# Design review: a minibinder for a DUF695 domain-containing protein

The target is a DUF695 domain-containing protein from Planctomycetaceae.

Target sequence: MTEQPHEPEQEWLTATAMEDEYSVLFRLLPEIPQDISTADFPARVEIIWSYTSPNATGMPGPEDQQQMNQFEEQLVEIWLKTGLGHLTMLITGNQICEWQWYLRDAELALQVLNEALADAAPLPIEFHTEADPDWYAYSNFMEQVTA

Starting binder sequence: GYEFILIERLDPGKDPVYVLKEGDVIITSLNEKANLDIMVVEEDDPKYDYYLKKYEEFRKAQQ

Predicted structure:
């Protein structure tokens, strides 16, 4: 019995928007997982990856996408599969890619990440954290997208 | 804020999604997870007219 990588029981949502002259692509967790309490994952973390777009659309090139996907896979291994957190949003455009996670404990989760990255070349990432035990930032955003 | 366009699924996990940005066509797929799979087709690409037509068909289907 394994609850492993076959757990995406529903397709992520995709949305787009225009900001000035740039398209922004959203990948969105469609709903709060039924088997969790949001209070158990009260730490909202934004991870911001900066890239240089090779074209006028502001979207990342294939090499940057490969690196960002590898990074996301690493986060899935150390945070999602370990029960430390849940990915809720991936936002891409205008030379920035942002992952939004809800974590049990931001300090522990970031420590685990720093250890995982200890031997890797520096990544162009920034972290922003806030308490959001009701997942309000996620729910409010999803209401705007699906209204 | 800005206005969102929610992209409805035409076929599970396989249909391309087309977005137009200043003449270029941005192509992605619907996925079971977040990951990135973005391709950009610029106006000087030999297949540009084909993908522009696909974009127009996609937008009409999303009406």
């Amino acid at each position: 019995m394994t609850e492993q990588p076959h757990e995406p029981e529903q397709e992520w949502l995709t949305a787009t928007a225009m900001e000035d002259e740039y398209s922004v692509l959203f990948r969105l967790l469609p709903e709060i997982p039924q088997d969790i309490s949001t209070a158990d994952f009260p730490a909202r973390v934004e991870i911001i990856w900066s890239y240089t777009s090779p074209n006028a659309t502001g979207m990342p090139g294939p090499e940057d996408q490969q690196q960002m996907n590898q990074f996301e896979e690493q986060l899935v291994e150390i945070w999602l599969k370990t029960g430390l957190g849940h990915l809720t949003m991936l936002i891409t455009g205008n030379q920035i890619c942002e992952w939004q996670w809800y974590l049990r404990d931001a300090e522990l989760a970031l420590q685990v990440l720093n250890e995982a990255l200890a031997d890797a070349a520096p990544l162009p990432i920034e972290f922003h954290t806030e308490a959001d035990p009701d997942w309000y930032a996620y729910s409010n955003f999803m209401e705007q997208v699906t209204a | 804020g800005y206005e969102f366009i929610l992209i409805e699924r035409l076929d599970p996990g396989k249909d391309p999604v087309y977005v137009l940005k200043e003449g270029d066509v941005i192509i992605t797929s619907l996925n079971e997870k977040a990951n990135l799979d973005i391709m950009v087709v610029e106006e000087d690409d030999p297949k540009y007219d084909y993908y522009l037509k696909k974009y127009e068909e996609f937008r009409k289907a999303q009406q």

All structures and binding outcomes described here are computed predictions, not measurements.

## The binder's first and fourth strands

Binding-wise, the I7H variant is predicted to be impaired relative to its parent, the starting binder. I7, in the binder's first strand, rests against target T14 and shares a backbone hydrogen bond with it. With histidine there, the binder cannot be placed reliably, so the new contacts are unknown. A polar ring may be a poor substitute for a nonpolar side chain that favors a strand.

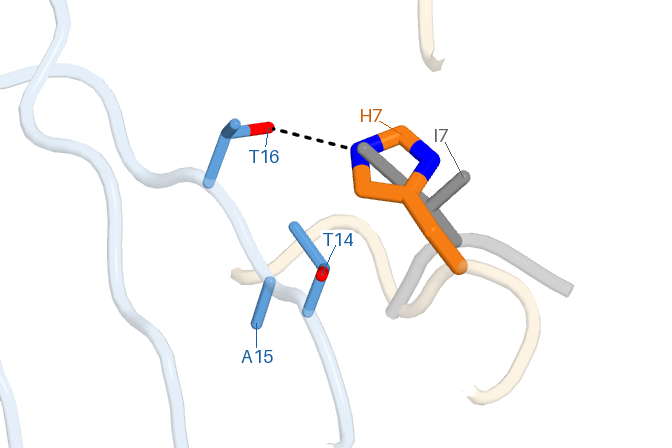
I7H near target T14, A15 and T16, with the old side chain gray, the new one orange and target residues blue. Only one of the repeated predictions is pictured each time, with dashes for its possible hydrogen bonds; the text counts only contacts that most of the models share.

E22T/D37E in the binder is expected to leave affinity for the target about the same. Loop residue E22 only grazes target E21, and threonine finds no lasting partner. In the fourth strand, D37 brushes target R27 and Q65, while glutamate brushes only Q65. Small gains along the binder's N-terminus accompany losses elsewhere. Both positions look peripheral, and neither edit is kept.

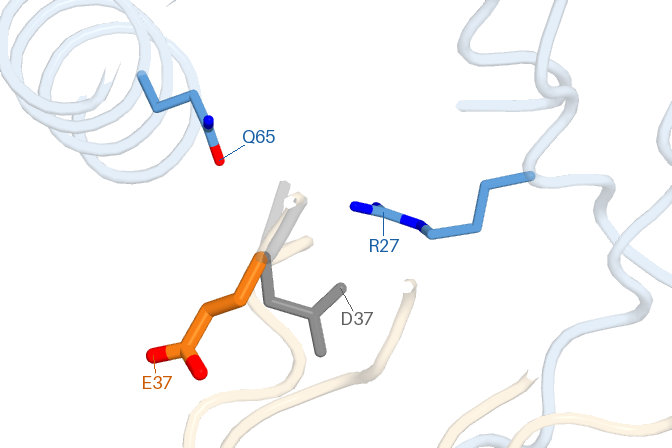
D37E beside target R27 and Q65.

The predicted outcome of A34G is an essentially unchanged complex stability. Removing this fourth-strand methyl group gives up packing against target W12 and L90, but the backbone hydrogen bond to target R27 survives. Binder E3 and L6 also gain backbone pairing with the target, which may offset the losses. The parent keeps alanine.

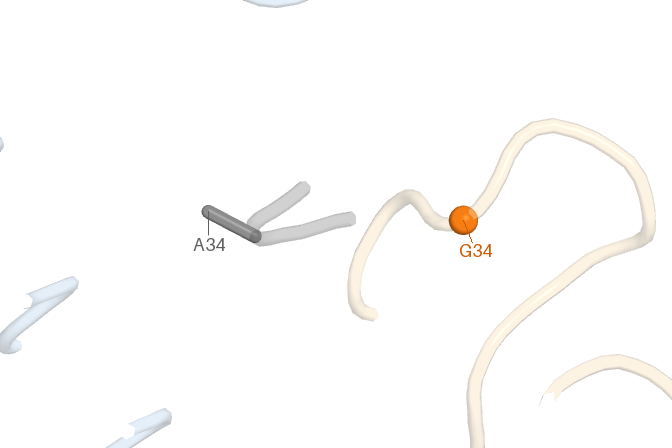
A34G, with the old binder laid onto the new pose and no target residue close enough to draw.

For binding, the Y2Q/I38V variant is predicted to be severely impaired. In the parent, loop residue Y2 lies against target A17, E19 and F26, while I38 in the fourth strand reaches target L25, M59, Q65 and T92. The variant has no dependable placement. Both edits remove nonpolar surface from partly hydrophobic sites, a plausible cause, but this design cannot apportion the loss between them.

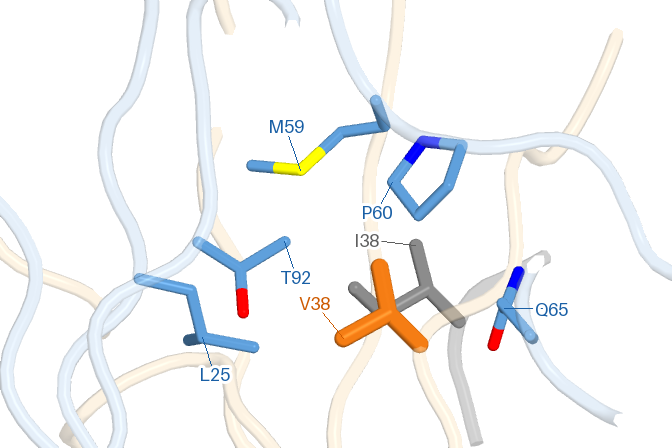
I38V laid onto the parent's pose, among target L25, M59, P60, Q65 and T92.

## The target helix around N69 and the sheet around L25

N35Q in the binder is expected to raise affinity for the target. In the fourth strand, N35 uses its backbone to hydrogen bond with target R27 and E72. Glutamine instead lies against target N69, in a helix, and hydrogen bonds to that residue's backbone. The extra methylene probably brings the amide within reach, although contacts also shift elsewhere, including new packing by binder Y2 and F4. This design becomes the parent.

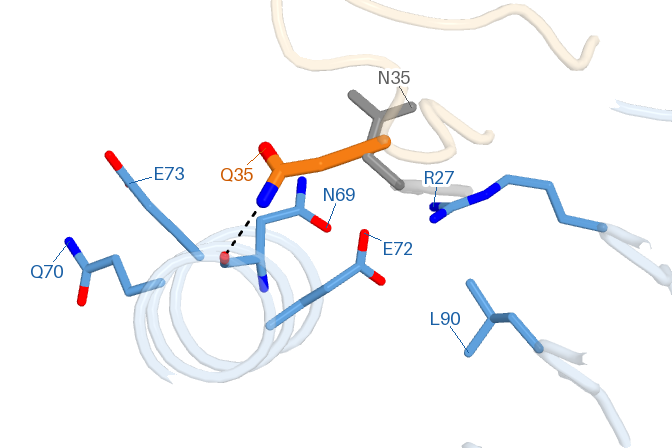
N35Q with target R27, N69, Q70, E72, E73 and L90.

Q35D, as modelled, destabilizes the complex with the target. Aspartate still touches target N69, but it loses the hydrogen bond to that backbone and puts a negative charge near target E73. Binder K33 also stops packing against that glutamate. A short acid with no side-chain hydrogen bond donor seems ill suited to this acidic helix, and Q35 stays.

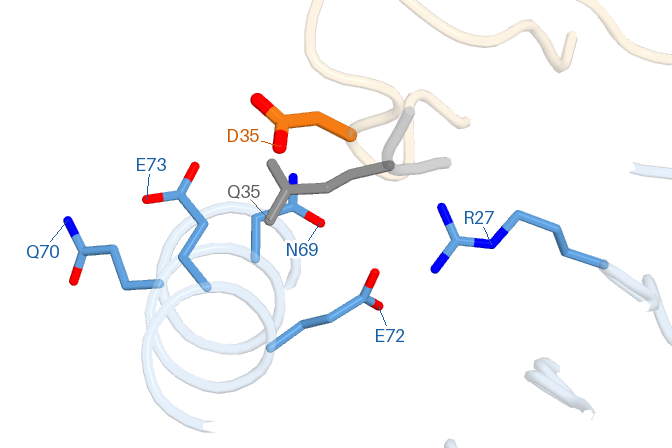
Q35D near target N69, E72 and E73.

Binding-wise, the T28R variant is predicted to be impaired. T28, in the binder's third strand, sits against L25 on the target's sheet. The arginine design yields no trustworthy arrangement of the two chains. One possible reading is that a long, charged side chain is a poor partner for this leucine.

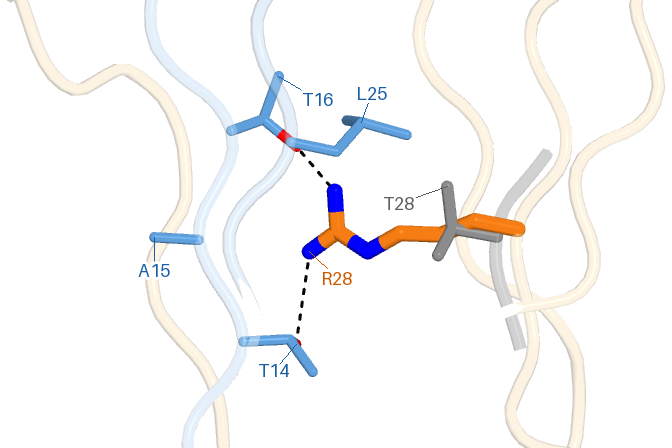
T28R with target T14, A15, T16 and L25.

D11R/Q35L in the binder is expected to lower affinity sharply, and the bound position becomes uncertain. In the parent, loop residue D11 lies near the like charge of target E11, while Q35 bonds to the backbone of target N69. Leucine's side chain cannot make that bond. Arginine should remove the repulsion, but it adds considerable bulk. Either edit could be responsible, and both are dropped.

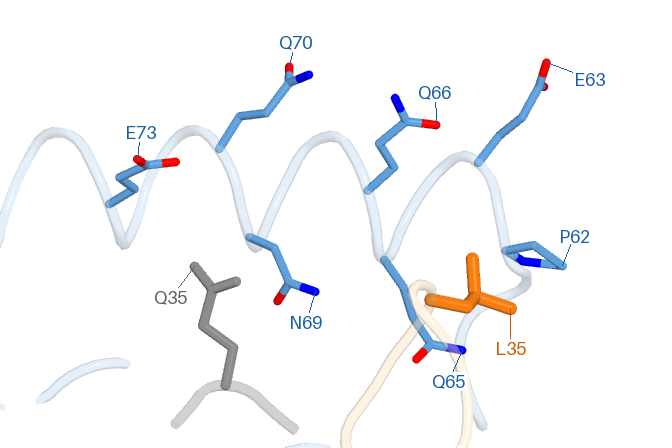
Q35L laid onto the parent's pose, near target Q65, Q66, N69, Q70 and E73.

## The paired strand edge and the region around binder K33

The computed outcome of L6Y is a complex about as stable as the parent's. Leucine and tyrosine make the same backbone hydrogen bond from the first strand to target T16. Elsewhere, binder E8 gains a bond to target T14 and binder L30 loses touch with target W12. Position 6 appears to work through its main chain, and the edit is not kept.

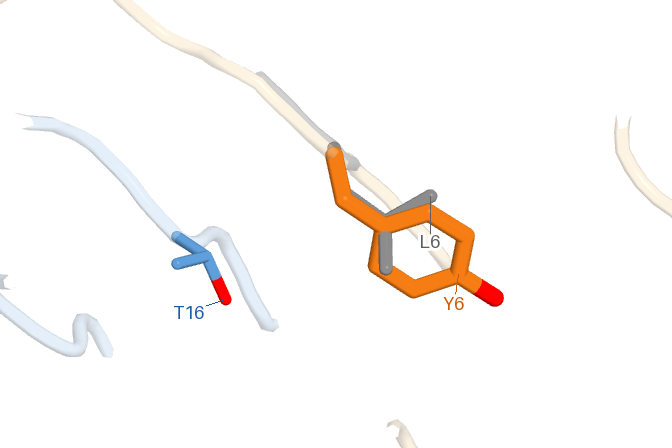
L6Y beside target T16.

Binding-wise, A34G is again predicted to make little difference, this time in the parent carrying Q35. Here alanine's only steady contact is its backbone hydrogen bond to target R27, which glycine preserves. The methyl group thus seems dispensable in both backgrounds, but removing it brings no benefit and A34 remains.

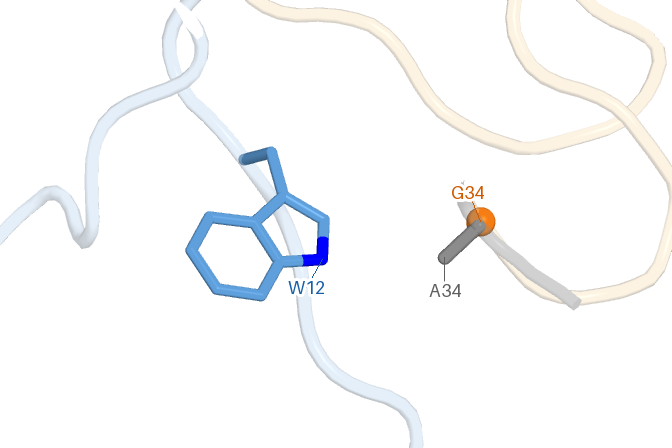
A34G near target W12.

F4V/L6N in the binder is expected to leave affinity roughly intact. F4, in the first strand, spans target A15, A17 and F26 on the sheet and F141, Q144 and V145 on a helix. Valine reaches only target V145. N6 keeps the backbone pairing with target T16 and adds a side-chain hydrogen bond to it. That bond may compensate for the lost packing, or the ring may matter less than its contacts suggest. The parent is retained.

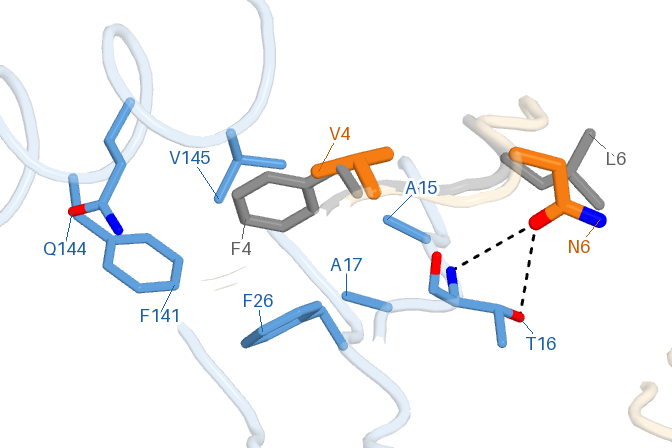
F4V/L6N with target A15, T16, A17, F26, F141, Q144 and V145.

K33L is predicted to destabilize the complex greatly. From the loop before the binder's fourth strand, K33 lies against target E73 and forms a salt bridge with it. The leucine design has no reliable docked structure. Since leucine cannot pair with a carboxylate, losing the positive charge beside the acidic helix is a likely explanation.

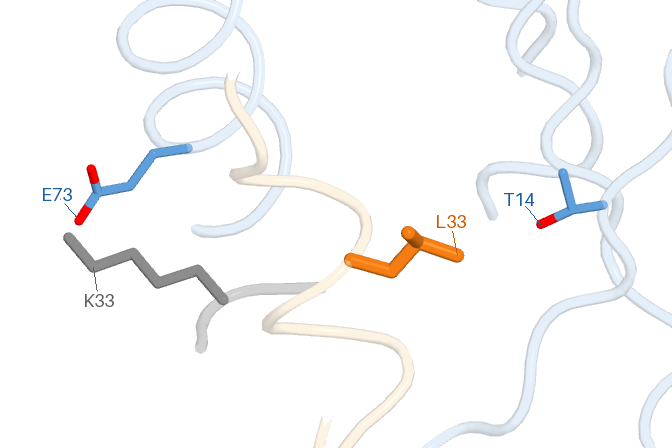
K33L laid onto the parent's pose, with target T14 and E73.

In predicted binding, the E3W/I5Q variant is about unchanged. W3 keeps the backbone pairing that E3 makes with target M18. Q5 likewise keeps the pairing with target T16 and still touches M18, though it gives up isoleucine's contact with target A17. These first-strand positions seem to accept quite different side chains while the main chain stays paired. Neither edit is carried forward.

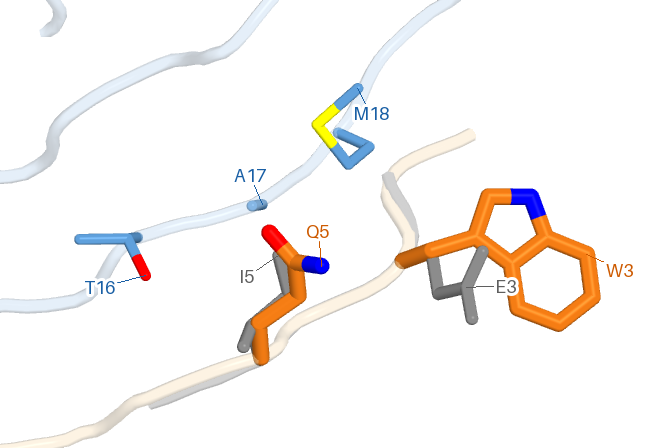
E3W/I5Q along target T16, A17 and M18.

N31Q in the binder is expected to lower affinity for the target by a wide margin. In the parent, third-strand residue N31 makes only glancing contact with target N69, yet the glutamine design cannot be positioned with any certainty. The contacts do not explain so large a loss.

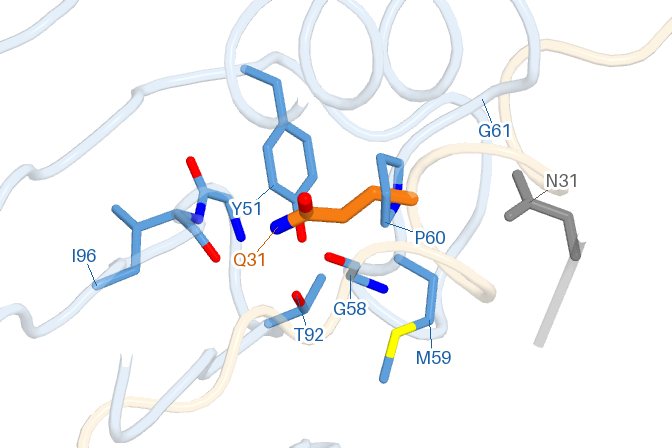
N31Q laid onto the parent's pose, with target residues including Y51, M59, P60, T92 and Q95.

## The flanking loops and the face of the target sheet

The predicted outcome of D11A is a much more stable complex. Aspartate in this binder loop holds a negative charge close to target E11, whereas alanine packs against that residue. Nearby, binder E8 gains a backbone hydrogen bond to target T14. Relief of repulsion by a small, neutral side chain probably lets this end of the strand settle. D11R also removes the acid, but it is bulkier and appears only alongside Q35L. The D11A design becomes the parent.

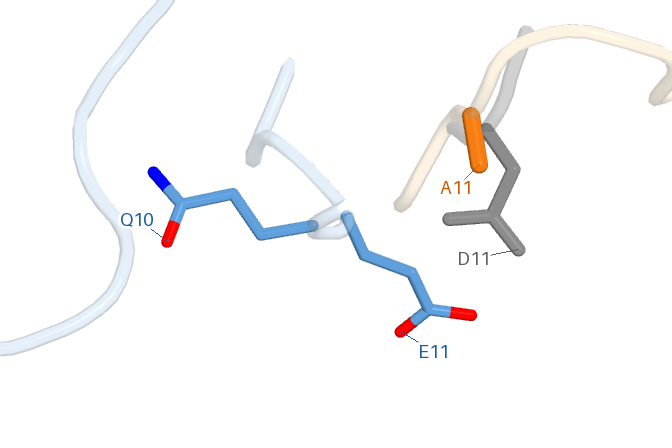
D11A beside target Q10 and E11.

Binding-wise, the K21H/T28Y variant is predicted to be improved. In the second strand, H21 keeps lysine's hydrogen bond to the backbone of target E21. It trades packing against target M18 for Y22, S23 and T57, and also hydrogen bonds to S23. Binder Y28 keeps the contact with target L25, leans on target T14 and hydrogen bonds to both T14 and T16. Rings bearing polar groups appear to suit this hydroxyl-rich surface, though neither edit can be credited alone. Both enter the parent.

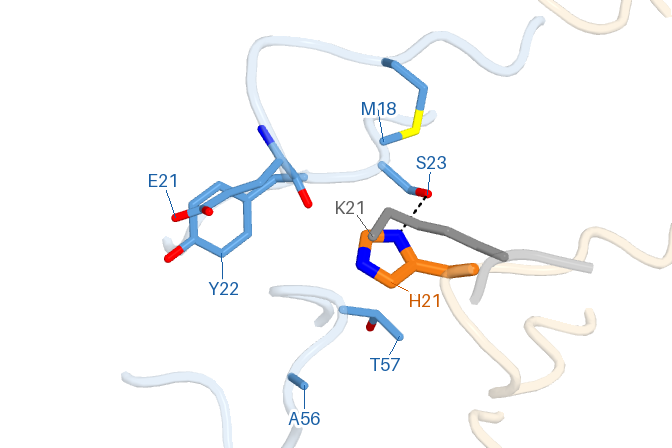
K21H among target M18, E21, Y22, S23, A56 and T57.

E42Q in the binder is expected to leave affinity for the target much as it is. Glutamate and glutamine at this loop position both merely skim target N55 and A56. The charge seems to matter little at this rim of the interface, and the parent keeps E42.

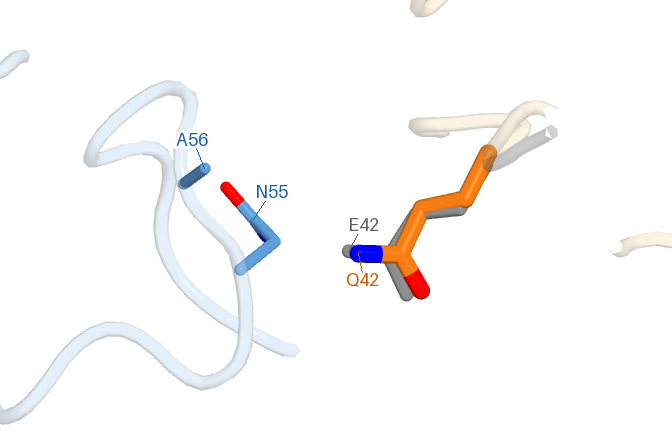
E42Q near target N55 and A56.

F4Y/I26R, as computed, strongly destabilizes the complex and leaves no credible binding geometry. In the parent, F4 occupies the largely nonpolar site around target F26, F141 and V145, and third-strand I26 rests on target T57. Tyrosine might bury a hydroxyl without a partner, or arginine might fit poorly against the target loop. This design does not separate the two possibilities.

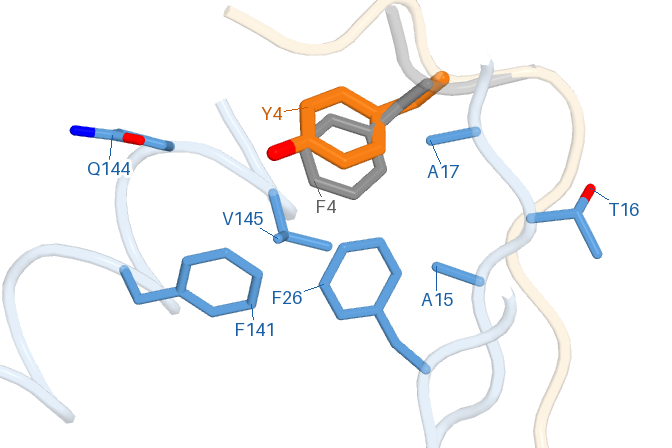
F4Y among target A15, A17, F26, F141, Q144 and V145.

For binding, the D24E/Y28W variant is predicted to be heavily impaired. In the third strand, D24 scarcely reaches target A56 and T57, while glutamate packs against T57 and bonds to its backbone. W28 still covers target T14 and L25 but loses tyrosine's hydrogen bonds to target T14 and T16. The missing hydroxyl is a plausible cause, although D24E may carry a cost despite its added contacts. Neither edit is kept.

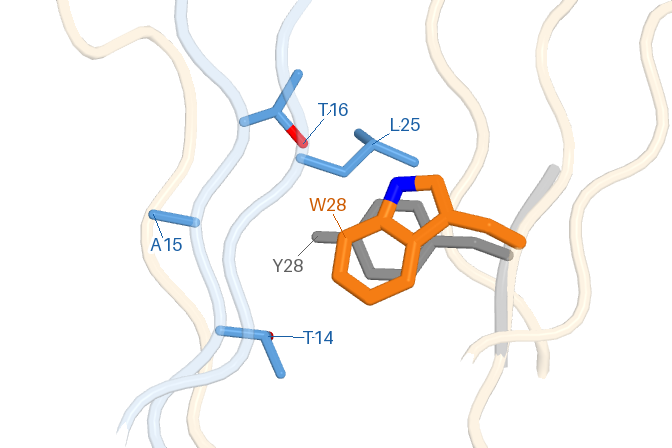
Y28W over target T14, A15, T16 and L25.

## The whole interface

The best design carries D11A/K21H/T28Y/N35Q. It is predicted to bind far better than the starting binder, and its interface is modelled with confidence.

Final binder sequence: GYEFILIERLAPGKDPVYVLHEGDVIIYSLNEKAQLDIMVVEEDDPKYDYYLKKYEEFRKAQQ

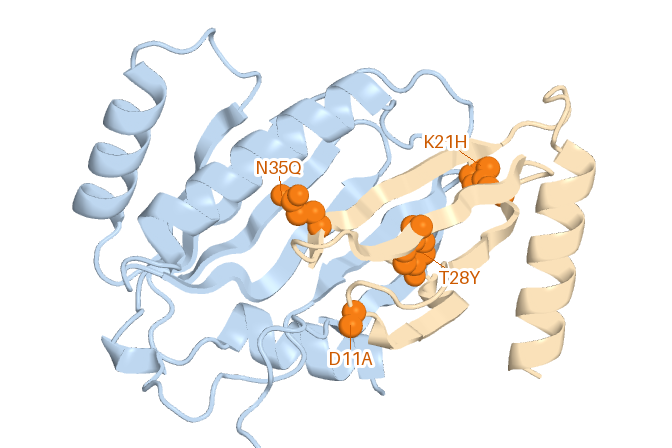
The final complex, with the target pale blue, the binder pale orange and side chains that differ from the start as orange spheres.

The predictions favor a binder whose first strand pairs, backbone to backbone, with target W12, T14, T16 and M18. Nonpolar side chains add to this pairing: binder Y2 and F4 around target F26 and F141, binder I7 against target L13 and V145, binder L36 on target L90, and binder I38 on target L25 and M59. On the sheet face, they favor H21 and Y28 together, rings that both pack and hydrogen bond. Beside the target's acidic helix, they favor glutamine at binder position 35 and lysine at 33, although the final model shows that lysine only packing against target E73. Next to target E11, a small, neutral residue at binder position 11 gives the clearest gain from a single edit.

Binder positions 3, 5, 6, 22, 34, 37 and 42 tolerate the substitutions tried, as does position 4 when valine is paired with L6N. The predictions argue against acids at binder positions 11 and 35, and against I7H, T28R, K33L and the unexplained N31Q. They also strongly disfavor Y2Q/I38V, D11R/Q35L, F4Y/I26R and D24E/Y28W, though only as pairs, since none of those edits is assessed alone.